Side-chain requirements for a minibinder against a TetR-type protein

A helical surface that mixes nonpolar and charged side chains poses a double problem: a binder must cover the hydrophobic groups without stranding the charges away from water. The site considered here, on an HTH TetR-type domain-containing protein from Actinomycetes, is of this kind, with alanine, valine, leucine and phenylalanine lying among acidic residues and an arginine.

The target sequence, which may represent a single domain, is: MDQRLARGARTRRRIARHGVDVASLEGLEGLSIGRLATDLRLSKSGVQTLFKTKENLQLAVAEAAREAFTEAVIRPAGTAPPGPPGRVPPGCAR

The starting design, a helical minibinder of 71 residues, is: MEEFLRSLSPEERKEFLKKVEKFRNLVRNMKETSTSETERIVEAFTEEFENFAPEDYLEDLRRLIEEDEEQ

Predicted structure:
């Protein structure tokens, strides 16, 4: 019976992905529990429960940013960034 | 990489450049606002971005978009 944990994880990720949009404009300093709760029409106490601290929110947003970059840019381009860096065929480079 | 860019329509190339530049701005803004607690993950993200999109790659993409606009 871990439906609450799964829902919490989905909500945490949704908040973090919105935080990526905020951070793209204002950096990590634009992130606050209250700001993201207002933006997403969620209770401040609910968001506080999910992240606990501003620092945890910042960490979650940074990780979501990496995931968003992989999904939006790296994967469509066909590059394999998780492997050893810098070993591409010359033809792939140009 | 170049095959991917060539498979895109002119409109799709413009959107792709906007996405890459948005992530470049995101990386820069995060580096400028990073603390000791976020520094490691922000540096990892910075390295991933720079490995994917070095500046000469971005210049090539901009030139391709300019060629599309000369139509």
């Amino acid at each position: 019976m871990d439906q609450r944990l799964a829902r919490g994880a989905r909500t945490r990720r949704r908040i973090a992905r919105h935080g990526v949009d905020v951070a793209s404009l204002e950096g990590l300093e634009g992130l606050s529990i209250g700001r993201l709760a207002t933006d997403l029409r969620l209770s401040k106490s609910g968001v506080q429960t999910l992240f606990k601290t501003k620092e945890n929110l910042q960490l979650a947003v940074a990780e979501a940013a990496r995931e968003a970059f992989t999904e939006a840019v790296i994967r469509p381009a066909g590059t394999a960034p998780p492997g050893p860096p810098g070993r591409v065929p010359p033809g792939c480079a140009r | 990489m170049e095959e991917f860019l060539r498979s895109l329509s002119p409109e799709e190339r413009k959107e792709f450049l906007k996405k890459v530049e948005k992530f470049r701005n995101l990386v820069r803004n995060m580096k400028e606002t990073s603390t000791s607690e976020t520094e490691r993950i922000v540096e990892a993200f910075t390295e991933e971005f720079e490995n994917f999109a070095p500046e000469d790659y971005l210049e090539d993409l901009r030139r391709l978009i300019e060629e599309d606009e000369e139509q």

All structures and effects on binding described here are computed rather than measured, reflecting how a structure prediction model judges the interface. Each round makes one or more swaps in the parent, the best design so far, and is compared with it.

(1) The swap p.Glu48Ile, in the binder's third helix, is predicted to impair binding. The glutamate forms a salt bridge with target Arg66, whereas isoleucine only rests against that arginine and target Phe69. Binder Ile41 also loses touch with the arginine. The new nonpolar contact apparently fails to repay the lost charge pairing, and the parent is kept.

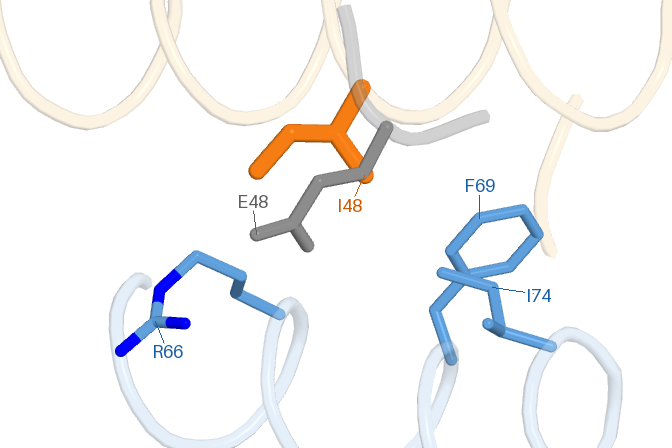
The swap p.Glu48Ile, with the old side chain in gray, the new one in orange and target Arg66, Phe69 and Ile74 in blue. In every panel, a dashed line is a polar contact in that particular model; the description keeps to bonds found in a majority of the models.

(2) With p.Lys22Phe, in the second helix, predicted affinity increases. The lysine pairs with target Asp21 and touches target Ser24. Phenylalanine gives up the salt bridge, keeps the serine contact and reaches target Val20. Covering that nonpolar side chain is plausibly worth more than an ion pair competing with water. This design becomes the parent.

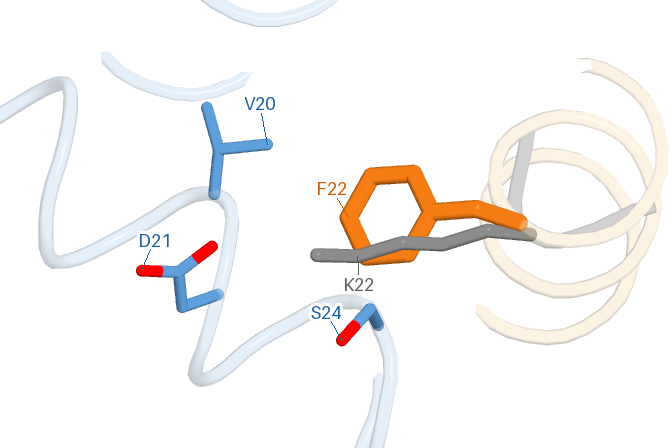
The swap p.Lys22Phe beside target Val20, Asp21 and Ser24.

(3) Adding a hydroxyl through p.Phe16Tyr yields a better predicted binder. Either ring, projecting from the second helix, lies against target Val73, but tyrosine also forms a hydrogen bond to that residue's backbone. The gain probably comes from adding a polar anchor while preserving the nonpolar contact. The swap is carried forward.

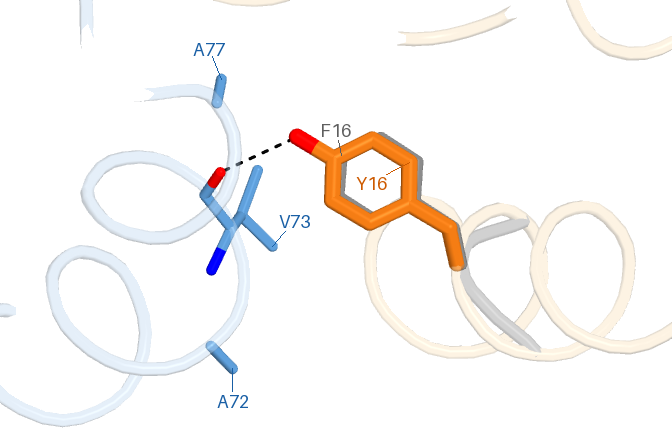
The swap p.Phe16Tyr near target Ala72, Val73 and Ala77, with the old binder laid onto the new pose.

(4) Together, p.Glu2Trp and p.Phe23Leu are predicted to be very harmful. In the second helix, binder Phe23 spans target Ala68, Phe69, Ala72 and Val73; the smaller leucine misses both alanines. Near the binder's amino terminus, tryptophan meets target Pro85, where glutamate has no steady partner. Reduced coverage at the centre of the site is a likely cause, although the swaps are not separated. Neither is kept.

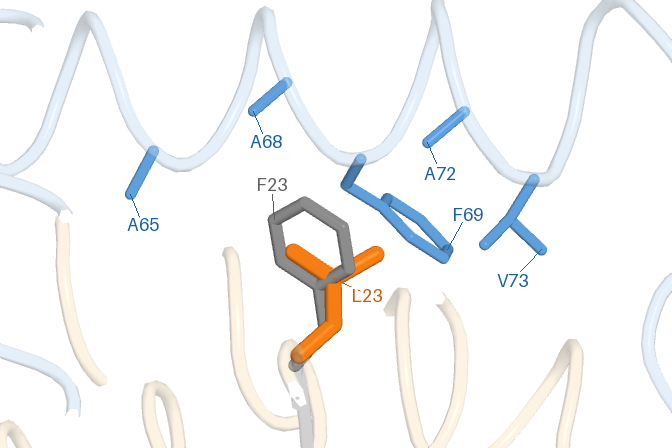
The swap p.Phe23Leu among target Ala65, Ala68, Phe69, Ala72 and Val73.

(5) The design carrying p.Phe45Met and p.Tyr57Phe is a poorer predicted binder and is set aside. Methionine, in the third helix, retains the phenylalanine's contacts with target Ala65, Arg66 and Phe69, though binder Ile41 loses the arginine. Position 57, in the fourth helix, has no steady target contact in either form. A flexible chain may fill the space less well than a ring, but an indirect effect of the second swap remains possible.

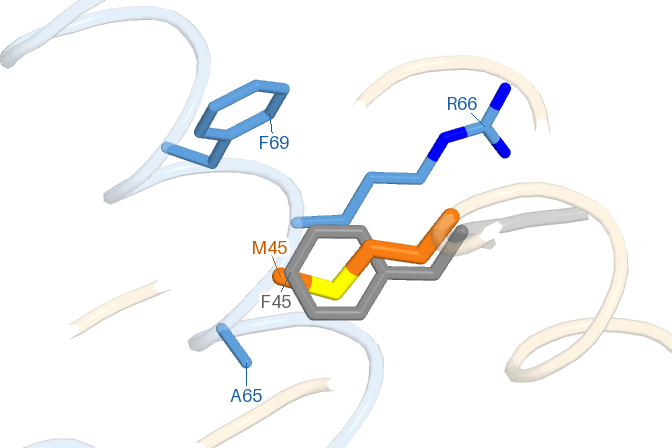
The swap p.Phe45Met against target Ala65, Arg66 and Phe69.

(6) The swap p.Glu66Ala is predicted to be harmless, though without benefit. Neither side chain at this fourth-helix position engages the target steadily, which presumably explains why removing the charge matters so little. The parent is unchanged.

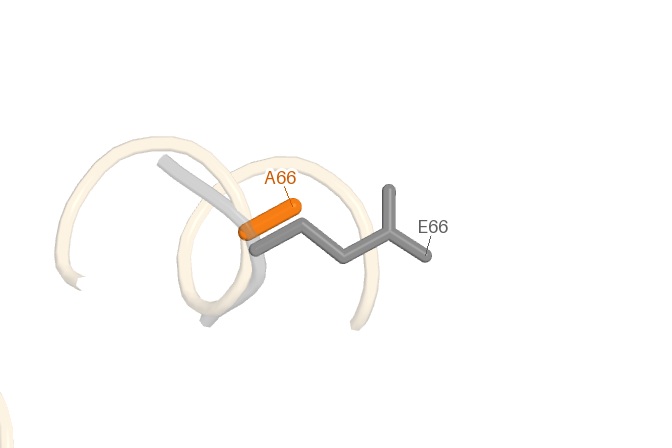
The swap p.Glu66Ala, with no target residue close enough to draw.

(7) Predicted affinity stays about the same with p.Phe23Met and p.Met30Phe, both in the second helix. Methionine at 23 holds target Ala68 and Phe69 but releases Ala72 and Val73. Phenylalanine at 30 keeps target Leu28 and Ala62 and adds Ala23 and Ala65. Wider coverage at one position may offset narrower coverage at the other, or both swaps may be nearly neutral. The pair is not adopted.

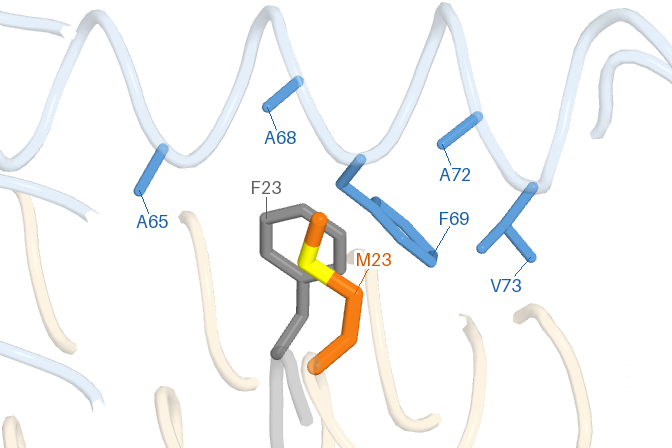
The swap p.Phe23Met among target Ala65, Ala68, Phe69, Ala72 and Val73.

(8) Combining p.Leu26Ile with p.Phe45Leu is predicted to impair binding severely. Isoleucine, in the second helix, keeps target Ser24 but loses target Ala23. Leucine at 45 touches only target Arg66, giving up Ala65 and Phe69. Both swaps conserve hydrophobic character, so shape and reach seem to matter, though their shares of the loss are unknown. The parent stands.

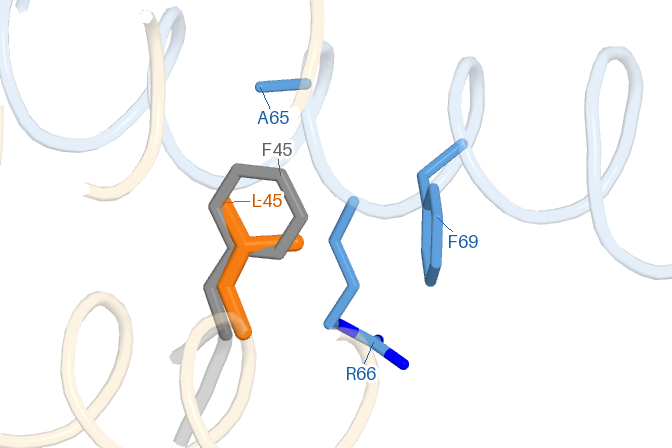
The swap p.Phe45Leu beside target Ala65, Arg66 and Phe69.

(9) With p.Thr33Met and p.Thr38Met, predicted affinity decreases sharply. Binder Thr33, in the second helix, fits against target Gly27, Leu28 and Glu29 and hydrogen-bonds to the leucine's backbone; methionine loses that bond and the glycine contact. In the third helix, methionine at 38 adds target Gln58 to Leu28 and Leu59, while binder Phe23, Glu37 and Ile41 each lose some contact. The missing hydrogen bond and the extra bulk could both contribute, and both threonines stay.

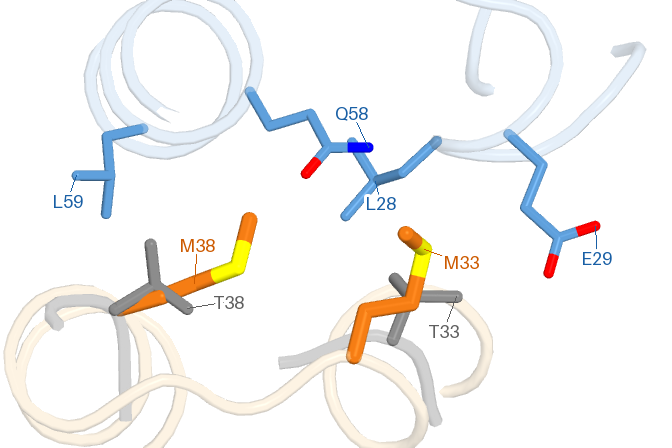
The swaps p.Thr33Met and p.Thr38Met near target Leu28, Glu29, Gln58 and Leu59, with the old binder overlaid on the new pose.

(10) The pair p.Tyr16Phe and p.Asn29Ile is predicted to be harmful and is dropped. Each removes a hydrogen bond from the second helix to the target backbone, at Val73 and Ser24 respectively. Isoleucine instead leans on target Glu26 and Gly27. Since the first swap reverses round 3, it probably accounts for some of the loss, leaving the asparagine's own value uncertain.

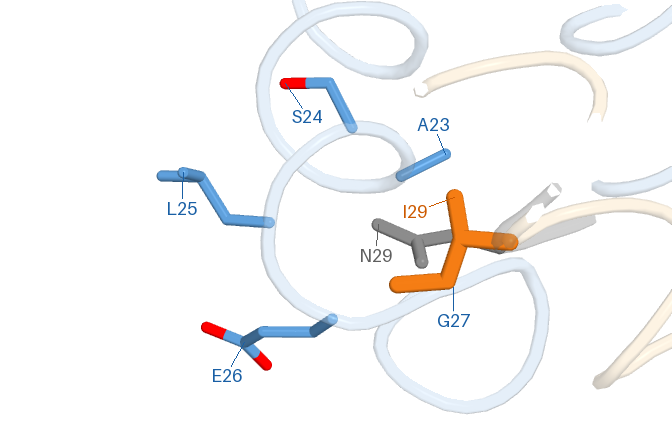
The swap p.Asn29Ile along target residues Ala23 to Gly27.

(11) Enlarging the ring with p.Phe45Trp gives a much poorer predicted binder. Tryptophan meets target Ala65, Arg66 and Phe69 just as phenylalanine does, and nothing is lost elsewhere, so the contacts do not explain the result. A strained fit is one possibility. Phenylalanine is retained.

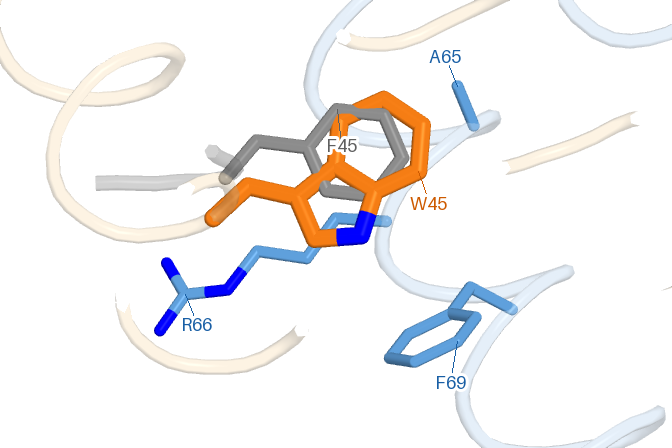
The swap p.Phe45Trp against target Ala65, Arg66 and Phe69.

(12) Predicted affinity decreases with p.Thr33Lys. Lysine still touches target Gly27 and Glu29, but forms no salt bridge with the glutamate and loses both the packing and the backbone hydrogen bond at target Leu28. As in round 9, a long side chain seems a poor substitute for a short one bearing a hydroxyl. The parent is kept.

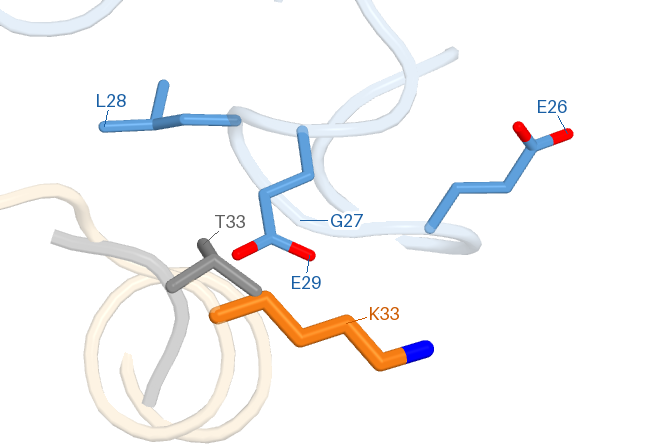
The swap p.Thr33Lys beside target Glu26, Gly27, Leu28 and Glu29.

(13) Two second-helix swaps, p.Lys18Asp and p.Val20Leu, are predicted to improve binding. Position 18 has no steady target contact before or after, and leucine touches target Val73 as valine does. Between them, binder Lys19 gains contact with target Ala72. The longer leucine may fit more snugly or favor the helix, but the charge reversal could also contribute. Both pass into the new parent.

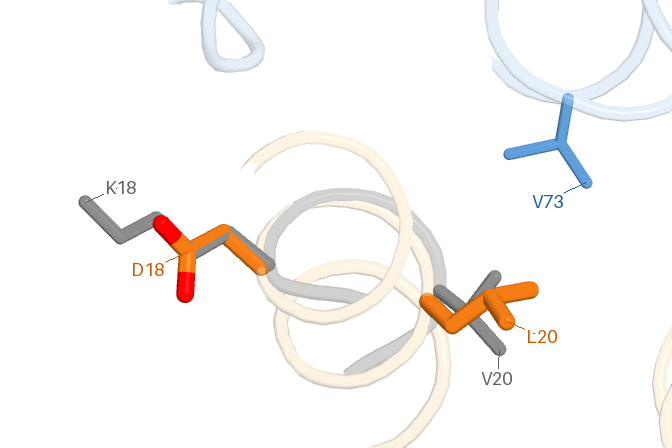
The swaps p.Val20Leu and p.Lys18Asp with target Val73, the old binder superposed on the new pose.

(14) The loop swap p.Glu37Gly is predicted to be neutral and is not adopted. The glutamate touches target Glu55, bringing like charges together, whereas glycine only grazes target Glu55 and Leu59. Any relief from repulsion may be cancelled by lost contact or a looser loop.

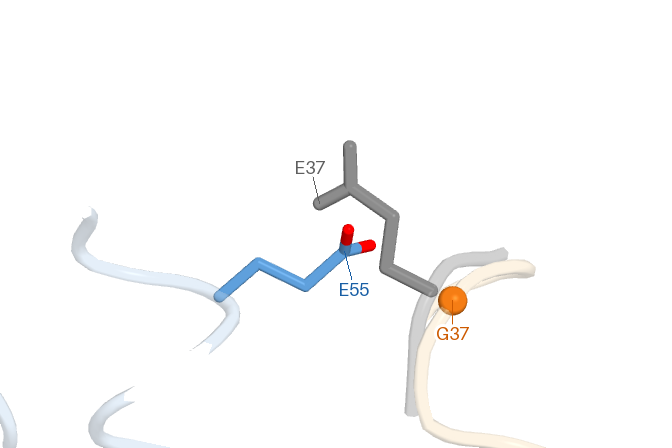
The swap p.Glu37Gly opposite target Glu55.

(15) Introducing p.Glu37Ala with p.Glu48Asp leaves predicted affinity essentially unchanged. Alanine stays against target Glu55 without the like charge, and aspartate preserves both the salt bridge to target Arg66 and the contact with target Phe69. Binder Lys19 loses target Ala72. Read alongside round 1, this suggests that charge matters more than length at position 48. The parent remains in place.

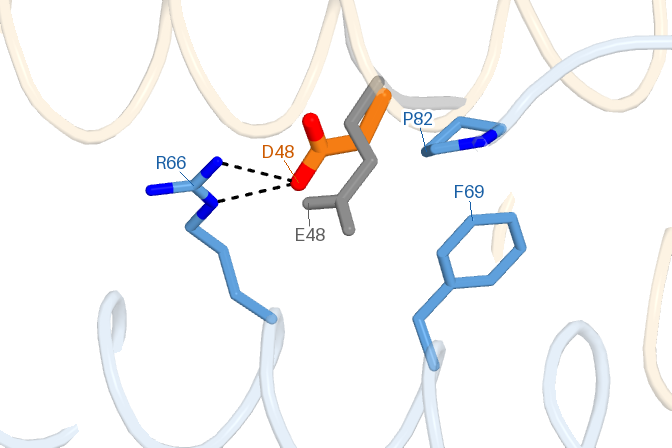
The swap p.Glu48Asp near target Arg66, Phe69 and Pro82, with the old binder laid onto the new pose.

(16) The swap p.Phe23Trp is predicted to impair binding greatly. Tryptophan keeps target Ala68, Phe69 and Val73 but loses Ala72, and the binder shifts on the target. Binder Phe4 leaves target Pro76 and Ala77, and binder Tyr16 loses its backbone hydrogen bond. The larger ring apparently cannot be housed without disturbing other anchors, and it is discarded.

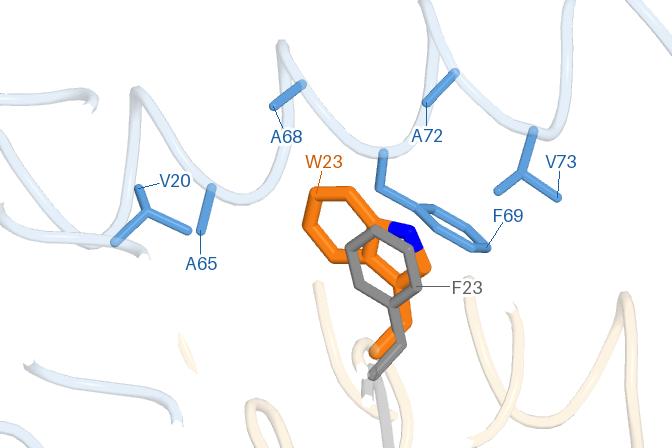
The swap p.Phe23Trp among target Ala68, Phe69, Ala72 and Val73, with the old binder overlaid on the new pose.

(17) Truncation by p.Lys19Ala is predicted to be harmless. The lysine lies against target Ala72, while alanine merely brushes target Val73. The lysine contact gained in round 13 therefore seems dispensable and is unlikely to explain that improvement. With no gain, the parent is retained.

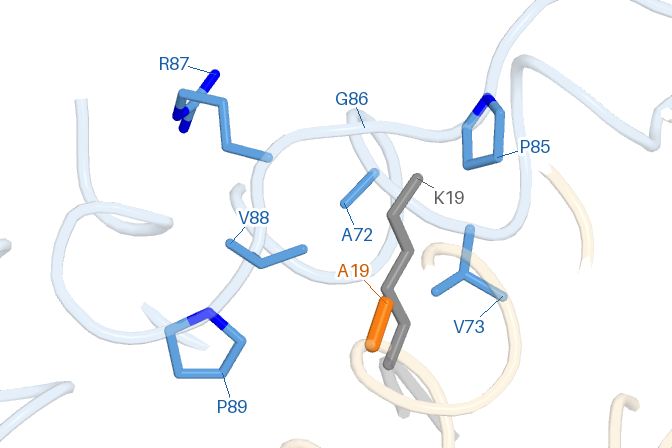
The swap p.Lys19Ala near target Ala72, Val73 and the stretch from Pro85 to Pro89.

(18) With p.Ser34Ala, the design is neither a better nor a poorer predicted binder. Both side chains make only glancing contact with target Leu28 from a binder loop, so the hydroxyl appears to contribute little. The swap is not carried forward.

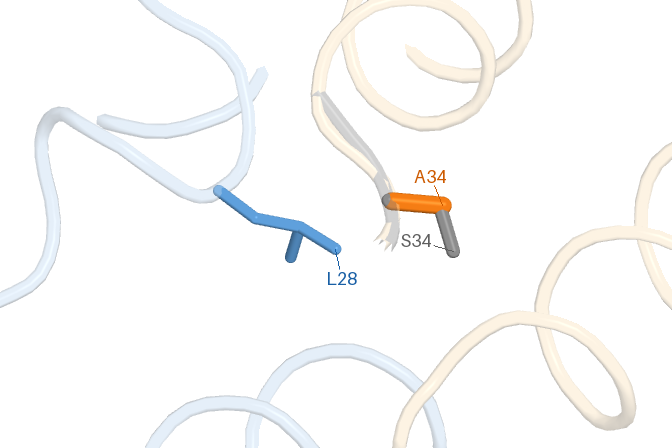
The swap p.Ser34Ala beside target Leu28.

The best design overall is that of round 13, carrying p.Phe16Tyr, p.Lys18Asp, p.Val20Leu and p.Lys22Phe. It is a far better predicted binder than the starting design, and its interface is modelled with confidence.

Its sequence is: MEEFLRSLSPEERKEYLDKLEFFRNLVRNMKETSTSETERIVEAFTEEFENFAPEDYLEDLRRLIEEDEEQ

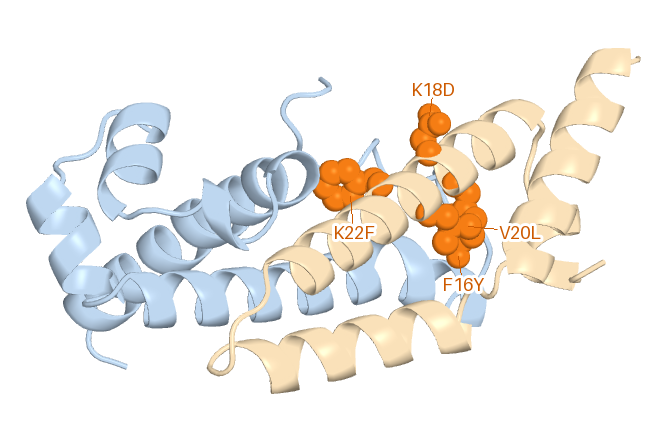
The final complex, with the target in pale blue, the binder in pale orange and the side chains that differ from the start as orange spheres.

The predictions favor a closely fitted hydrophobic centre, supplied by the binder's second and third helices. Phenylalanine is preferred at binder position 45, against target Ala65, Arg66 and Phe69. It also suits position 23, over target Ala68, Phe69, Ala72 and Val73, although methionine there is tolerated alongside phenylalanine at 30. Phenylalanine at 22 extends the nonpolar cover to target Val20, and leucine at 20 with aspartate at 18 is favored as a pair.

Around this centre, the predictions favor specific polar anchors: tyrosine at binder position 16 and threonine at 33, both hydrogen-bonded to the target backbone, and an acidic residue at 48 facing target Arg66. Binder positions 19, 34, 37 and 66 accept smaller residues with little predicted effect. The changes to avoid are tryptophan at 23 or 45, a long side chain at 33 and loss of the charge at 48. Leucine at 23, and leucine or methionine at 45, also appear unfavorable, though that evidence comes only from paired swaps.